The target was bacterial uL5, a protein of the large ribosomal subunit. Its site spanned a sheet face around Asn40, Gln157 and Asn159, a short helix carrying Gly44 and Lys48, and flanking loops around Ile78 and Asp127.

Target sequence: MTKLIDLKTRFYTEIAPKLKETLGLKNTMANPKVLKIVVNSGIGTYIKTHNKDYSNVVENITKITGQRPIVTKAKKAISNFKVRENEPAGVMVTLRGKRMYDFLNKLVNIVFPRVRDFRGLSDKAFDGHGNYAIGFKEHTVFPEISPDDVIKLHGLQINIITNAKTDKKGLELFKALGFPFKKPDKKNN

Starting binder: DDEEVPEYMEEILSFMEGVVGDDASPKRLARLARAIRENFRSQGMLDEEMERAFKMLIEALEQ

A model of the two together, with the target as the first chain:
Amino acid sequence: MTKLIDLKTRFYTEIAPKLKETLGLKNTMANPKVLKIVVNSGIGTYIKTHNKDYSNVVENITKITGQRPIVTKAKKAISNFKVRENEPAGVMVTLRGKRMYDFLNKLVNIVFPRVRDFRGLSDKAFDGHGNYAIGFKEHTVFPEISPDDVIKLHGLQINIITNAKTDKKGLELFKALGFPFKKPDKKNN
Amino acid sequence: DDEEVPEYMEEILSFMEGVVGDDASPKRLARLARAIRENFRSQGMLDEEMERAFKMLIEALEQ
């Protein structure tokens, strides 16, 4: 059983059969799956306190994901919101394939257990189509970040895109992947 | 008439645009904003100002 570390392989050999039964599916090809992960850190606030130098955030995201991110800027006005065009707003990378599965495995087996005061994920942080949103206050929950190298704590946001199409199927997919959702309260008001 | 957007909301807007792409409808952006807000709220990451800012953003997107 030494080859159960690779989440991609484990998904197709162990997880998918269970998910098929849970969802009442007749074909394993009908199972929902993760398509991509968008990883982001906002830098608008960060650069105000660091003399417009966000290179550390780029380095941190590169270490965390294994991919060099791009710098993003807010470009659209939304109704009465005025945004400052051409000012850096975030550092973003999209993960697919094997790197995506490795990142999912790291979240479940390393990152979530390291979050202090973690009360479980909300089962309502879905977007209506089975995609899931997760935020972290501090990037240091990731093992790639050495405490000795921390210059300034910054947040990190993740959106996990799936082909689940419904939040119910998405929730079952993430449970099957081992995501630690908050259990329903027993009305202990 | 609206003067300024808090820096954290500009960051969230940039994130959302990157997630959904150039073809994003306001309705799709609103659903994503609600998902982000719910996660932040459930982890104790929202203060009163952030709650108000999310409310304003979502209302604007849903009009």
């Amino acid at each position: 059983m030494t080859k159960l570390i690779d989440l991609k392989t484990r998904f197709y050999t162990e997880i998918a059969p269970k998910l098929k039964e849970t969802l009442g599916l007749k074909n394993t090809m009908a199972n929902p799956k993760v398509l991509k992960i968008v990883v982001n850190s906002g830098i608008g606030t960060y650069i105000k306190t660091h003399n417009k130098d966000y290179s550390n955030v780029v380095e941190n995201i590169t270490k965390i994901t294994g991919q060099r991110p791009i710098v993003t800027k807010a470009k659209k006005a939304i109704s009465n919101f005025k945004v400052r065009e051409n000012e850096p707003a975030g550092v973003m990378v999209t993960l697919r394939g094997k790197r995506m599965y490795d990142f999912l495995n790291k979240l479940v087996n390393i990152v979530f257990p390291r979050v202090r005061d973690f009360r479980g994920l909300s089962d309502k942080a879905f977007d209506g189509h089975g995609n899931y949103a997760i935020g972290f206050k501090e990037h240091t929950v990731f093992p790639e970040i050495s405490p000795d190298d921390v210059i300034k704590l910054h947040g990190l946001q993740i959106n996990i895109i799936t082909n689940a199409k419904t939040d119910k199927k998405g929730l079952e997919l993430f449970k099957a992947l081992g995501f630690p959702f908050k259990k329903p309260d027993k009305k202990n008001n | 008439d609206d003067e300024e957007v808090p820096e954290y909301m500009e960051e969230i807007l940039s994130f959302m645009e990157g997630v959904v792409g150039d073809d994003a409808s306001p309705k799709r952006l609103a659903r994503l904003a609600r998902a982000i807000r719910e996660n932040f709220r459930s982890q104790g990451m929202l203060d009163e100002e952030m709650e108000r800012a999310f409310k304003m953003l979502i209302e604007a997107l849903e009009q």

The binder was a 63-residue, three-helix miniprotein. Helix 1 ran across the target's sheet, helix 2 lay against its Asp127 loop, and helix 3 touched its Ile78 loop. All structures and binding outcomes here were computed rather than measured.

## Variant 1: V19S+N39A

V19S+N39A ranked higher than the starting design and became the current lead. In helix 1, Val19 had rested on the target's Val38 and Asn159; serine hydrogen-bonded to Asn159 and, through its backbone, to Lys36. In helix 2, Ala39 lost asparagine's hydrogen bonds to the target backbone but stayed against Ala133 and Ile134. Small side chains may suit both spots, though their contributions were not separated.

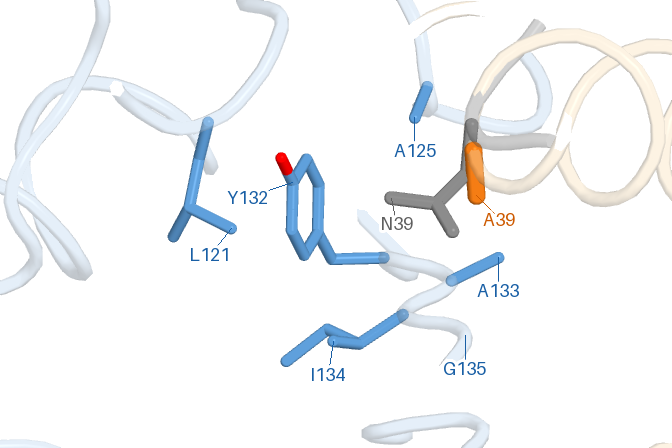
N39A near the target's Ala133, Ile134 and Gly135, with the old side chain gray, the new one orange and target residues blue. Throughout, dashed lines are the polar contacts of just the one model drawn; a bond that most other predictions lack is treated as absent in the text.

## Variant 2: M9W+F15A

M9W+F15A was a poorer predicted binder. In helix 1, Trp9 touched the target's Phe81 just as methionine had. Phe15 had spread over the target's Val38, Asn40, Met92 and Gln157 to Asn159, whereas alanine kept only Gln157 and a backbone hydrogen bond to Asn159. Uncovering the sheet was the likelier cost.

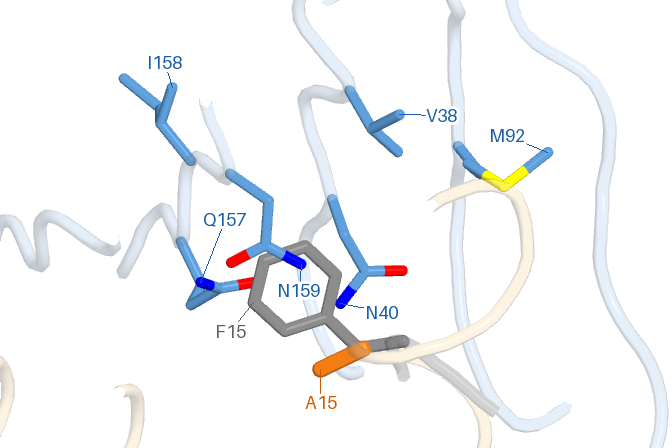
F15A with the target's Val38, Asn40, Met92, Gln157, Ile158 and Asn159.

## Variant 3: E38H+L61F

With E38H+L61F, the modelled interface deteriorated. His38 in helix 2 preserved glutamate's hydrogen bond to the target's Ser122 and its contact with Lys124 and Ala125. Phe61 in helix 3 met the target's Ile78, as leucine had. Such similar contacts did not explain the decline.

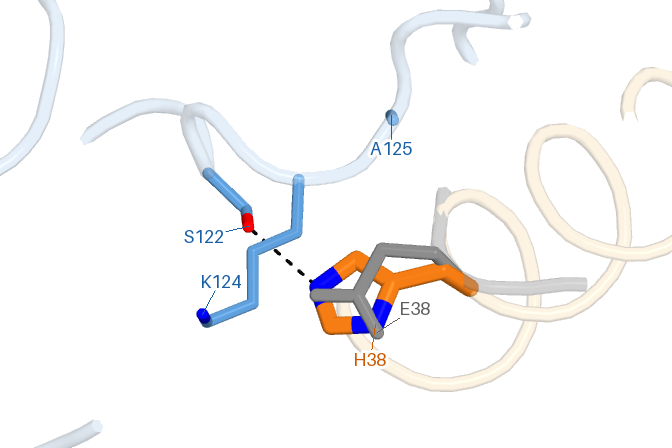
E38H beside the target's Ser122, Lys124 and Ala125.

## Variant 4: G18M+A24D

G18M+A24D ranked far lower. Gly18 in helix 1 had only grazed the target's sheet, while methionine pressed against Thr72 and Met92. In the binder's following loop, Asp24 lost alanine's backbone hydrogen bond to the target's Lys76. A long side chain at 18 may have crowded the helix against the sheet, but the aspartate could also have contributed.

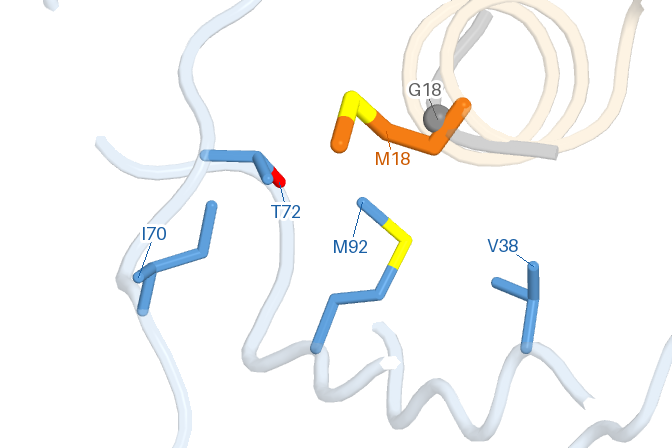
G18M among the target's Val38, Ile70, Thr72 and Met92.

## Variant 5: E10Q+A24L

E10Q+A24L was predicted to be tolerated, and the lead stayed unchanged. Gln10 in helix 1 retained the hydrogen bond to the target's Arg84 backbone while shifting from Val83 to Ala74. Leu24, like Asp24, lost the bond to the target's Lys76, so that loss alone probably did not explain variant 4.

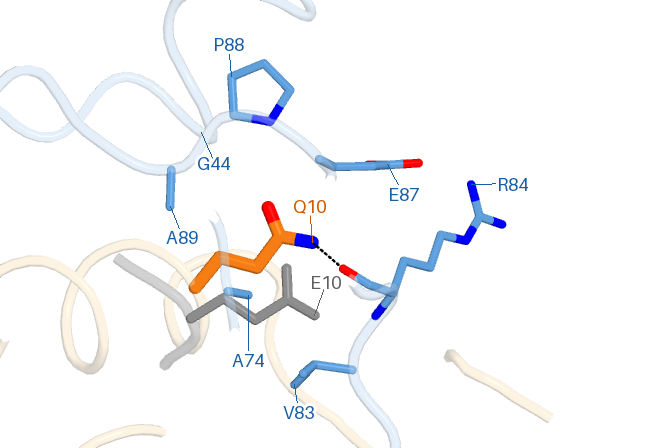
E10Q with the target's Ala74, Val83 and Arg84.

## Variant 6: I36N

I36N was predicted to be advantageous and was carried forward. Ile36 in helix 2 had leaned on the target's Ala133. Asparagine kept that contact and added a hydrogen bond to the target's Asn159, which the binder's Leu32 now also touched. An amide both donates and accepts hydrogen bonds, which plausibly suited this polar part of the sheet.

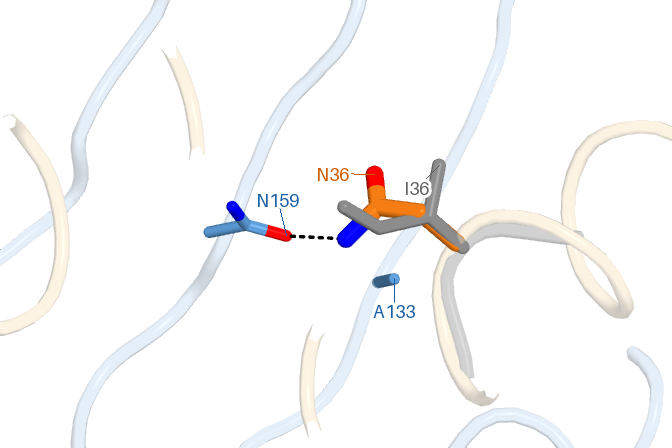
I36N next to the target's Ala133 and Asn159.

## Variant 7: Q43M

Q43M ranked level with the current lead and was not kept. Gln43, toward the end of helix 2, had hardly reached the target, while methionine settled against its Val115, Phe118 and Phe136. The nonpolar match looked reasonable but brought no predicted gain.

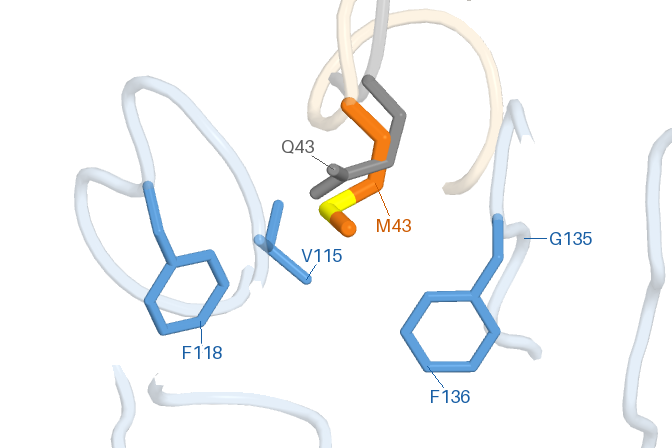
Q43M facing the target's Val115, Phe118, Gly135 and Phe136.

## Variant 8: A35V+E38Q

A35V+E38Q was predicted to be severely damaging. Ala35 in helix 2 had nestled against the target's Ala125, Phe126 and Asp127, and valine also reached Ala133. Gln38 lost the hydrogen bond to the target's Ser122 and merely brushed Lys124. The branched valine may have pushed the helix off this loop, though either mutation could have been responsible.

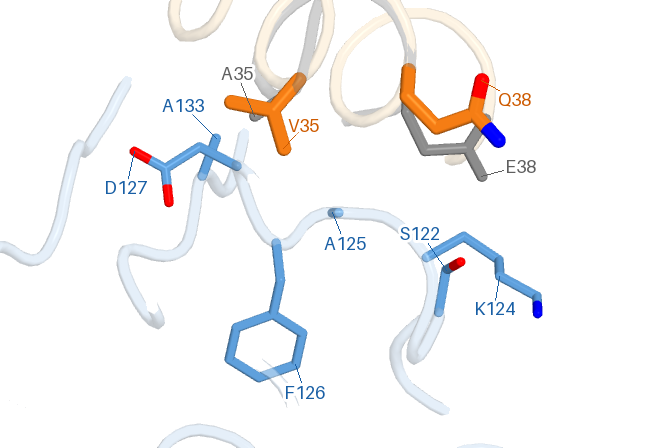
A35V+E38Q along the target's Ser122, Lys124, Ala125, Phe126, Asp127 and Ala133.

## Variant 9: A35I

A35I on its own ranked lower. Isoleucine added the target's Tyr132 and Ala133 to alanine's contacts, but the binder's Arg31 and Leu32 came away from the target's Asp127, and Asn36 from Ala133. The larger side chain apparently acted as a wedge, gaining contact at its neighbors' expense.

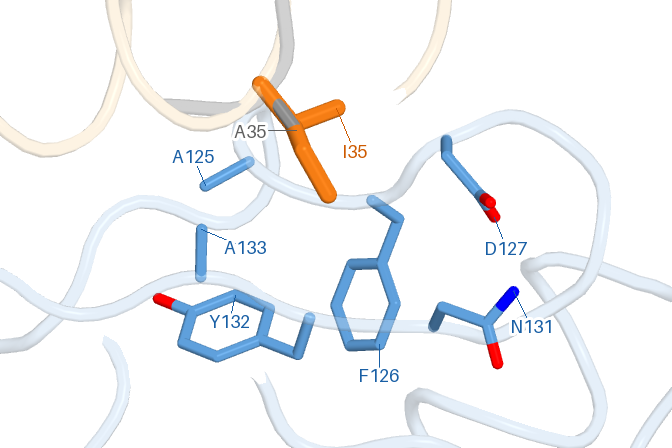
A35I against the target's Ala125, Phe126, Asp127, Tyr132 and Ala133.

## Variant 10: F15K+A35R

F15K+A35R was a far poorer predicted binder. The complex could not be modelled reliably, so its contacts were unknown. Long, charged side chains had replaced both the ring covering the target's sheet and the methyl group against its Asp127 loop, and probably suited neither close-fitting spot.

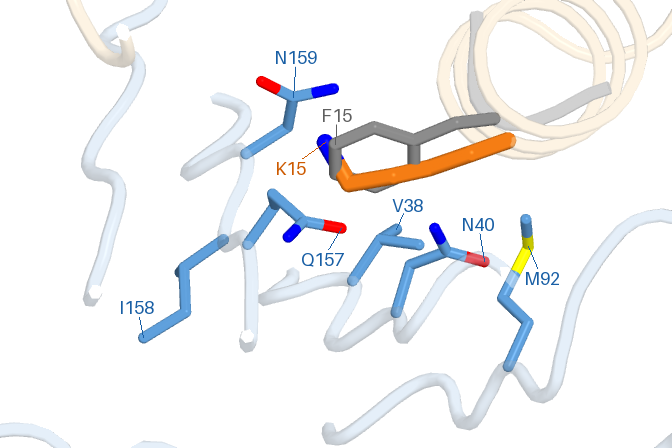
F15K laid onto the current lead's pose, with the target's Val38, Asn40, Met92, Gln157 and Asn159.

## Variant 11: F15I+E17D

The modelled interface deteriorated sharply with F15I+E17D. Ile15 reached only the target's Asn40 and Gln157, suggesting that hydrophobicity could not replace a broad, flat ring. Nearby in helix 1, Glu17 had hydrogen-bonded to the backbone of the target's Lys75 and Lys76; the shorter aspartate lost those bonds and only skimmed Ile78. Both losses may have mattered.

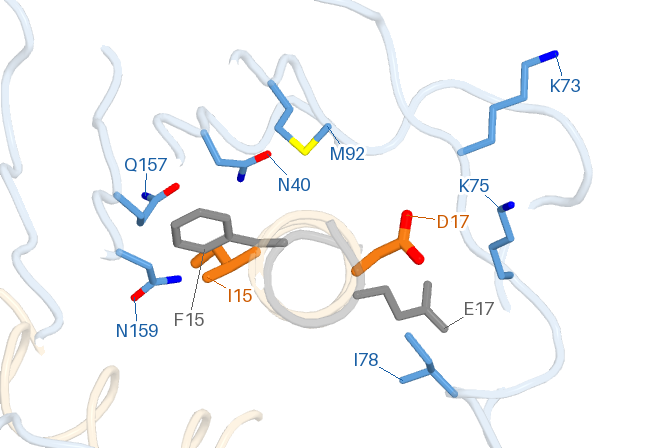
F15I+E17D with the target's Asn40, Lys75, Ile78, Met92, Gln157 and Asn159.

## Variant 12: R31H+L32Y

R31H+L32Y ranked well below the current lead. In helix 2, His31 stayed on the target's Asp127 but lacked arginine's hydrogen bond to His129. Tyr32 gave up leucine's contact with the target's Asn159, reaching Ile161 and hydrogen-bonding to Asn131 instead. Lost reach at 31 or excess bulk at 32 may have outweighed that new bond.

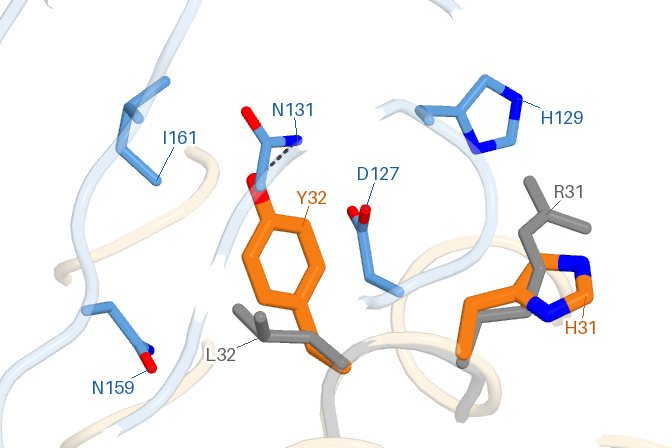
R31H+L32Y near the target's Asp127, His129, Asn131, Asn159 and Ile161.

## Variant 13: E7I+I12N

E7I+I12N was a better predicted binder and became the current lead. In helix 1, Ile7 traded glutamate's salt bridge with the target's Lys48 for packing across Gly44, Thr45 and Lys48. Ile12 had made no lasting contact, and asparagine only approached the target's Gln157. Nonpolar cover of the short helix may have been worth more than an exposed ion pair, although neither mutation was tried alone.

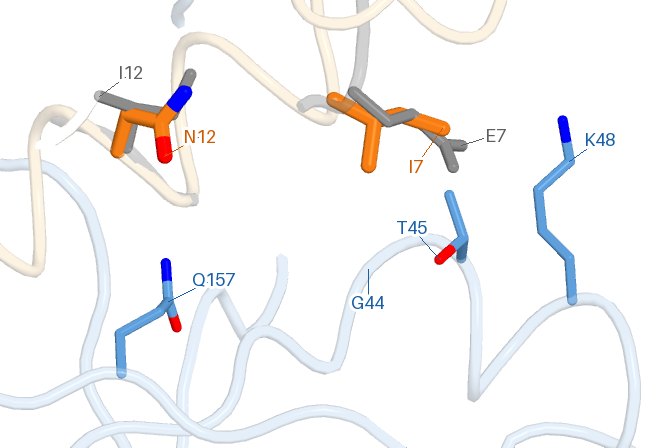
E7I+I12N with the target's Gly44, Thr45, Lys48 and Gln157.

## Variant 14: E10Q

E10Q left the ranking essentially unchanged and was not adopted. Glutamate had touched the target's Val83 and hydrogen-bonded to the Arg84 backbone; glutamine turned to the backbone of Lys75 and Lys76. As in variant 5, a negative charge seemed unnecessary here.

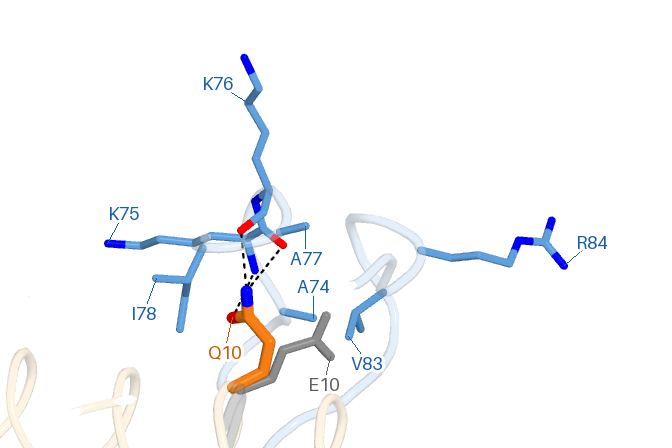
E10Q amid the target's Lys75, Lys76, Val83 and Arg84.

## Variant 15: K27E+E38A

K27E+E38A was predicted to be neutral, so the lead stood. Position 27 in helix 2 made no persistent target contact with either charge. Ala38 lost the hydrogen bond to the target's Ser122 but still met Lys124 and Ala125. That bond therefore looked dispensable, and its loss was unlikely to account for variant 8 alone.

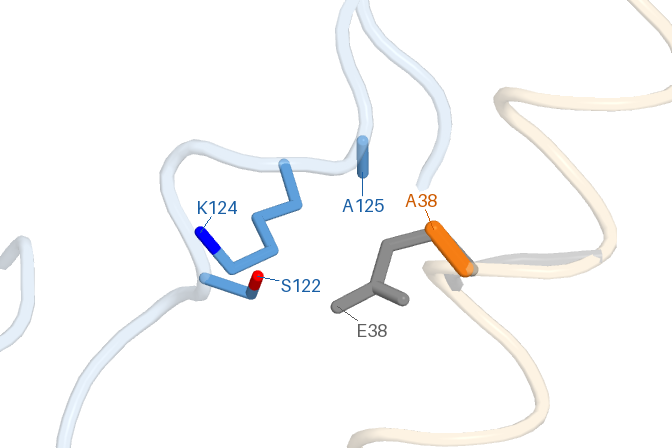
E38A alongside the target's Ser122, Lys124 and Ala125.

## Variant 16: Y8N+L13Y

Y8N+L13Y ranked lower. In helix 1, Asn8 lost tyrosine's contact with the target's Thr45. Tyr13 kept leucine's contact with the target's Ile78 but moved from Ala74 to Lys76, and the binder's Asp22 lost its salt bridge to the target's Lys75. Exposing Thr45 or disturbing this loop could explain the decline.

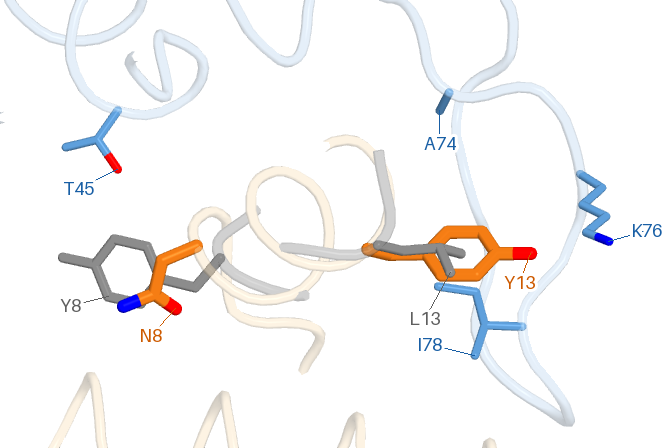
Y8N+L13Y with the target's Thr45, Ala74, Lys76 and Ile78.

## The resulting design

Variant 13 was the best overall, carrying E7I+I12N+V19S+I36N+N39A. It ranked far higher than the start, and its interface was predicted with confidence.

Final binder: DDEEVPIYMEENLSFMEGSVGDDASPKRLARLARANREAFRSQGMLDEEMERAFKMLIEALEQ

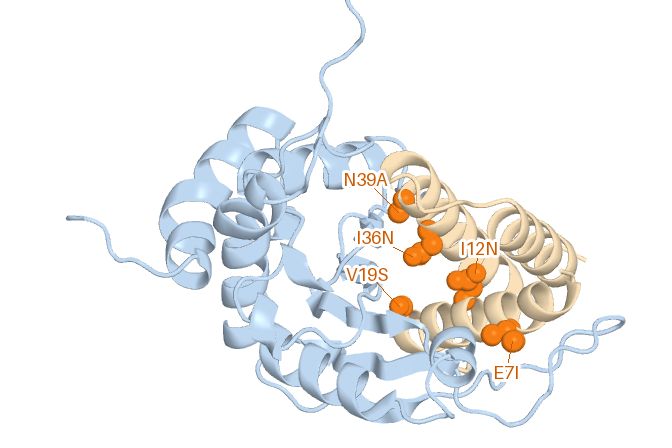
The final complex, with the target pale blue, the binder pale orange and side chains that differ from the start as orange spheres.

## What the predictions favored

On binder helix 1, the predictions favored a broad aromatic ring at 15 over the target's sheet, and serine at 19 bonding to the target's Asn159. Ile7 and Tyr8 covered the target's short helix, while Leu13 and the long, polar Glu17 held its Ala74 to Ile78 loop. These preferences, like that for glycine at 18, were inferred from paired mutations. The binder's Glu11 bonded to the backbone of the target's Gly44 and Thr45 but was never varied.

On helix 2, single mutations gave the clearest guidance: asparagine at 36 to pair with the target's Asn159, and little bulk at 35, where alanine fitted the Asp127 loop. Arg31, Leu32 and Ala39 supported this face. Binder positions 10, 27 and 43 accepted the substitutions tried, and 38 accepted alanine.

The predictions argued against larger side chains at binder positions 18, 32 and 35, against replacing Phe15, and against shortening Glu17. Extra contact alone did not ensure better predicted binding, particularly when it displaced neighboring residues.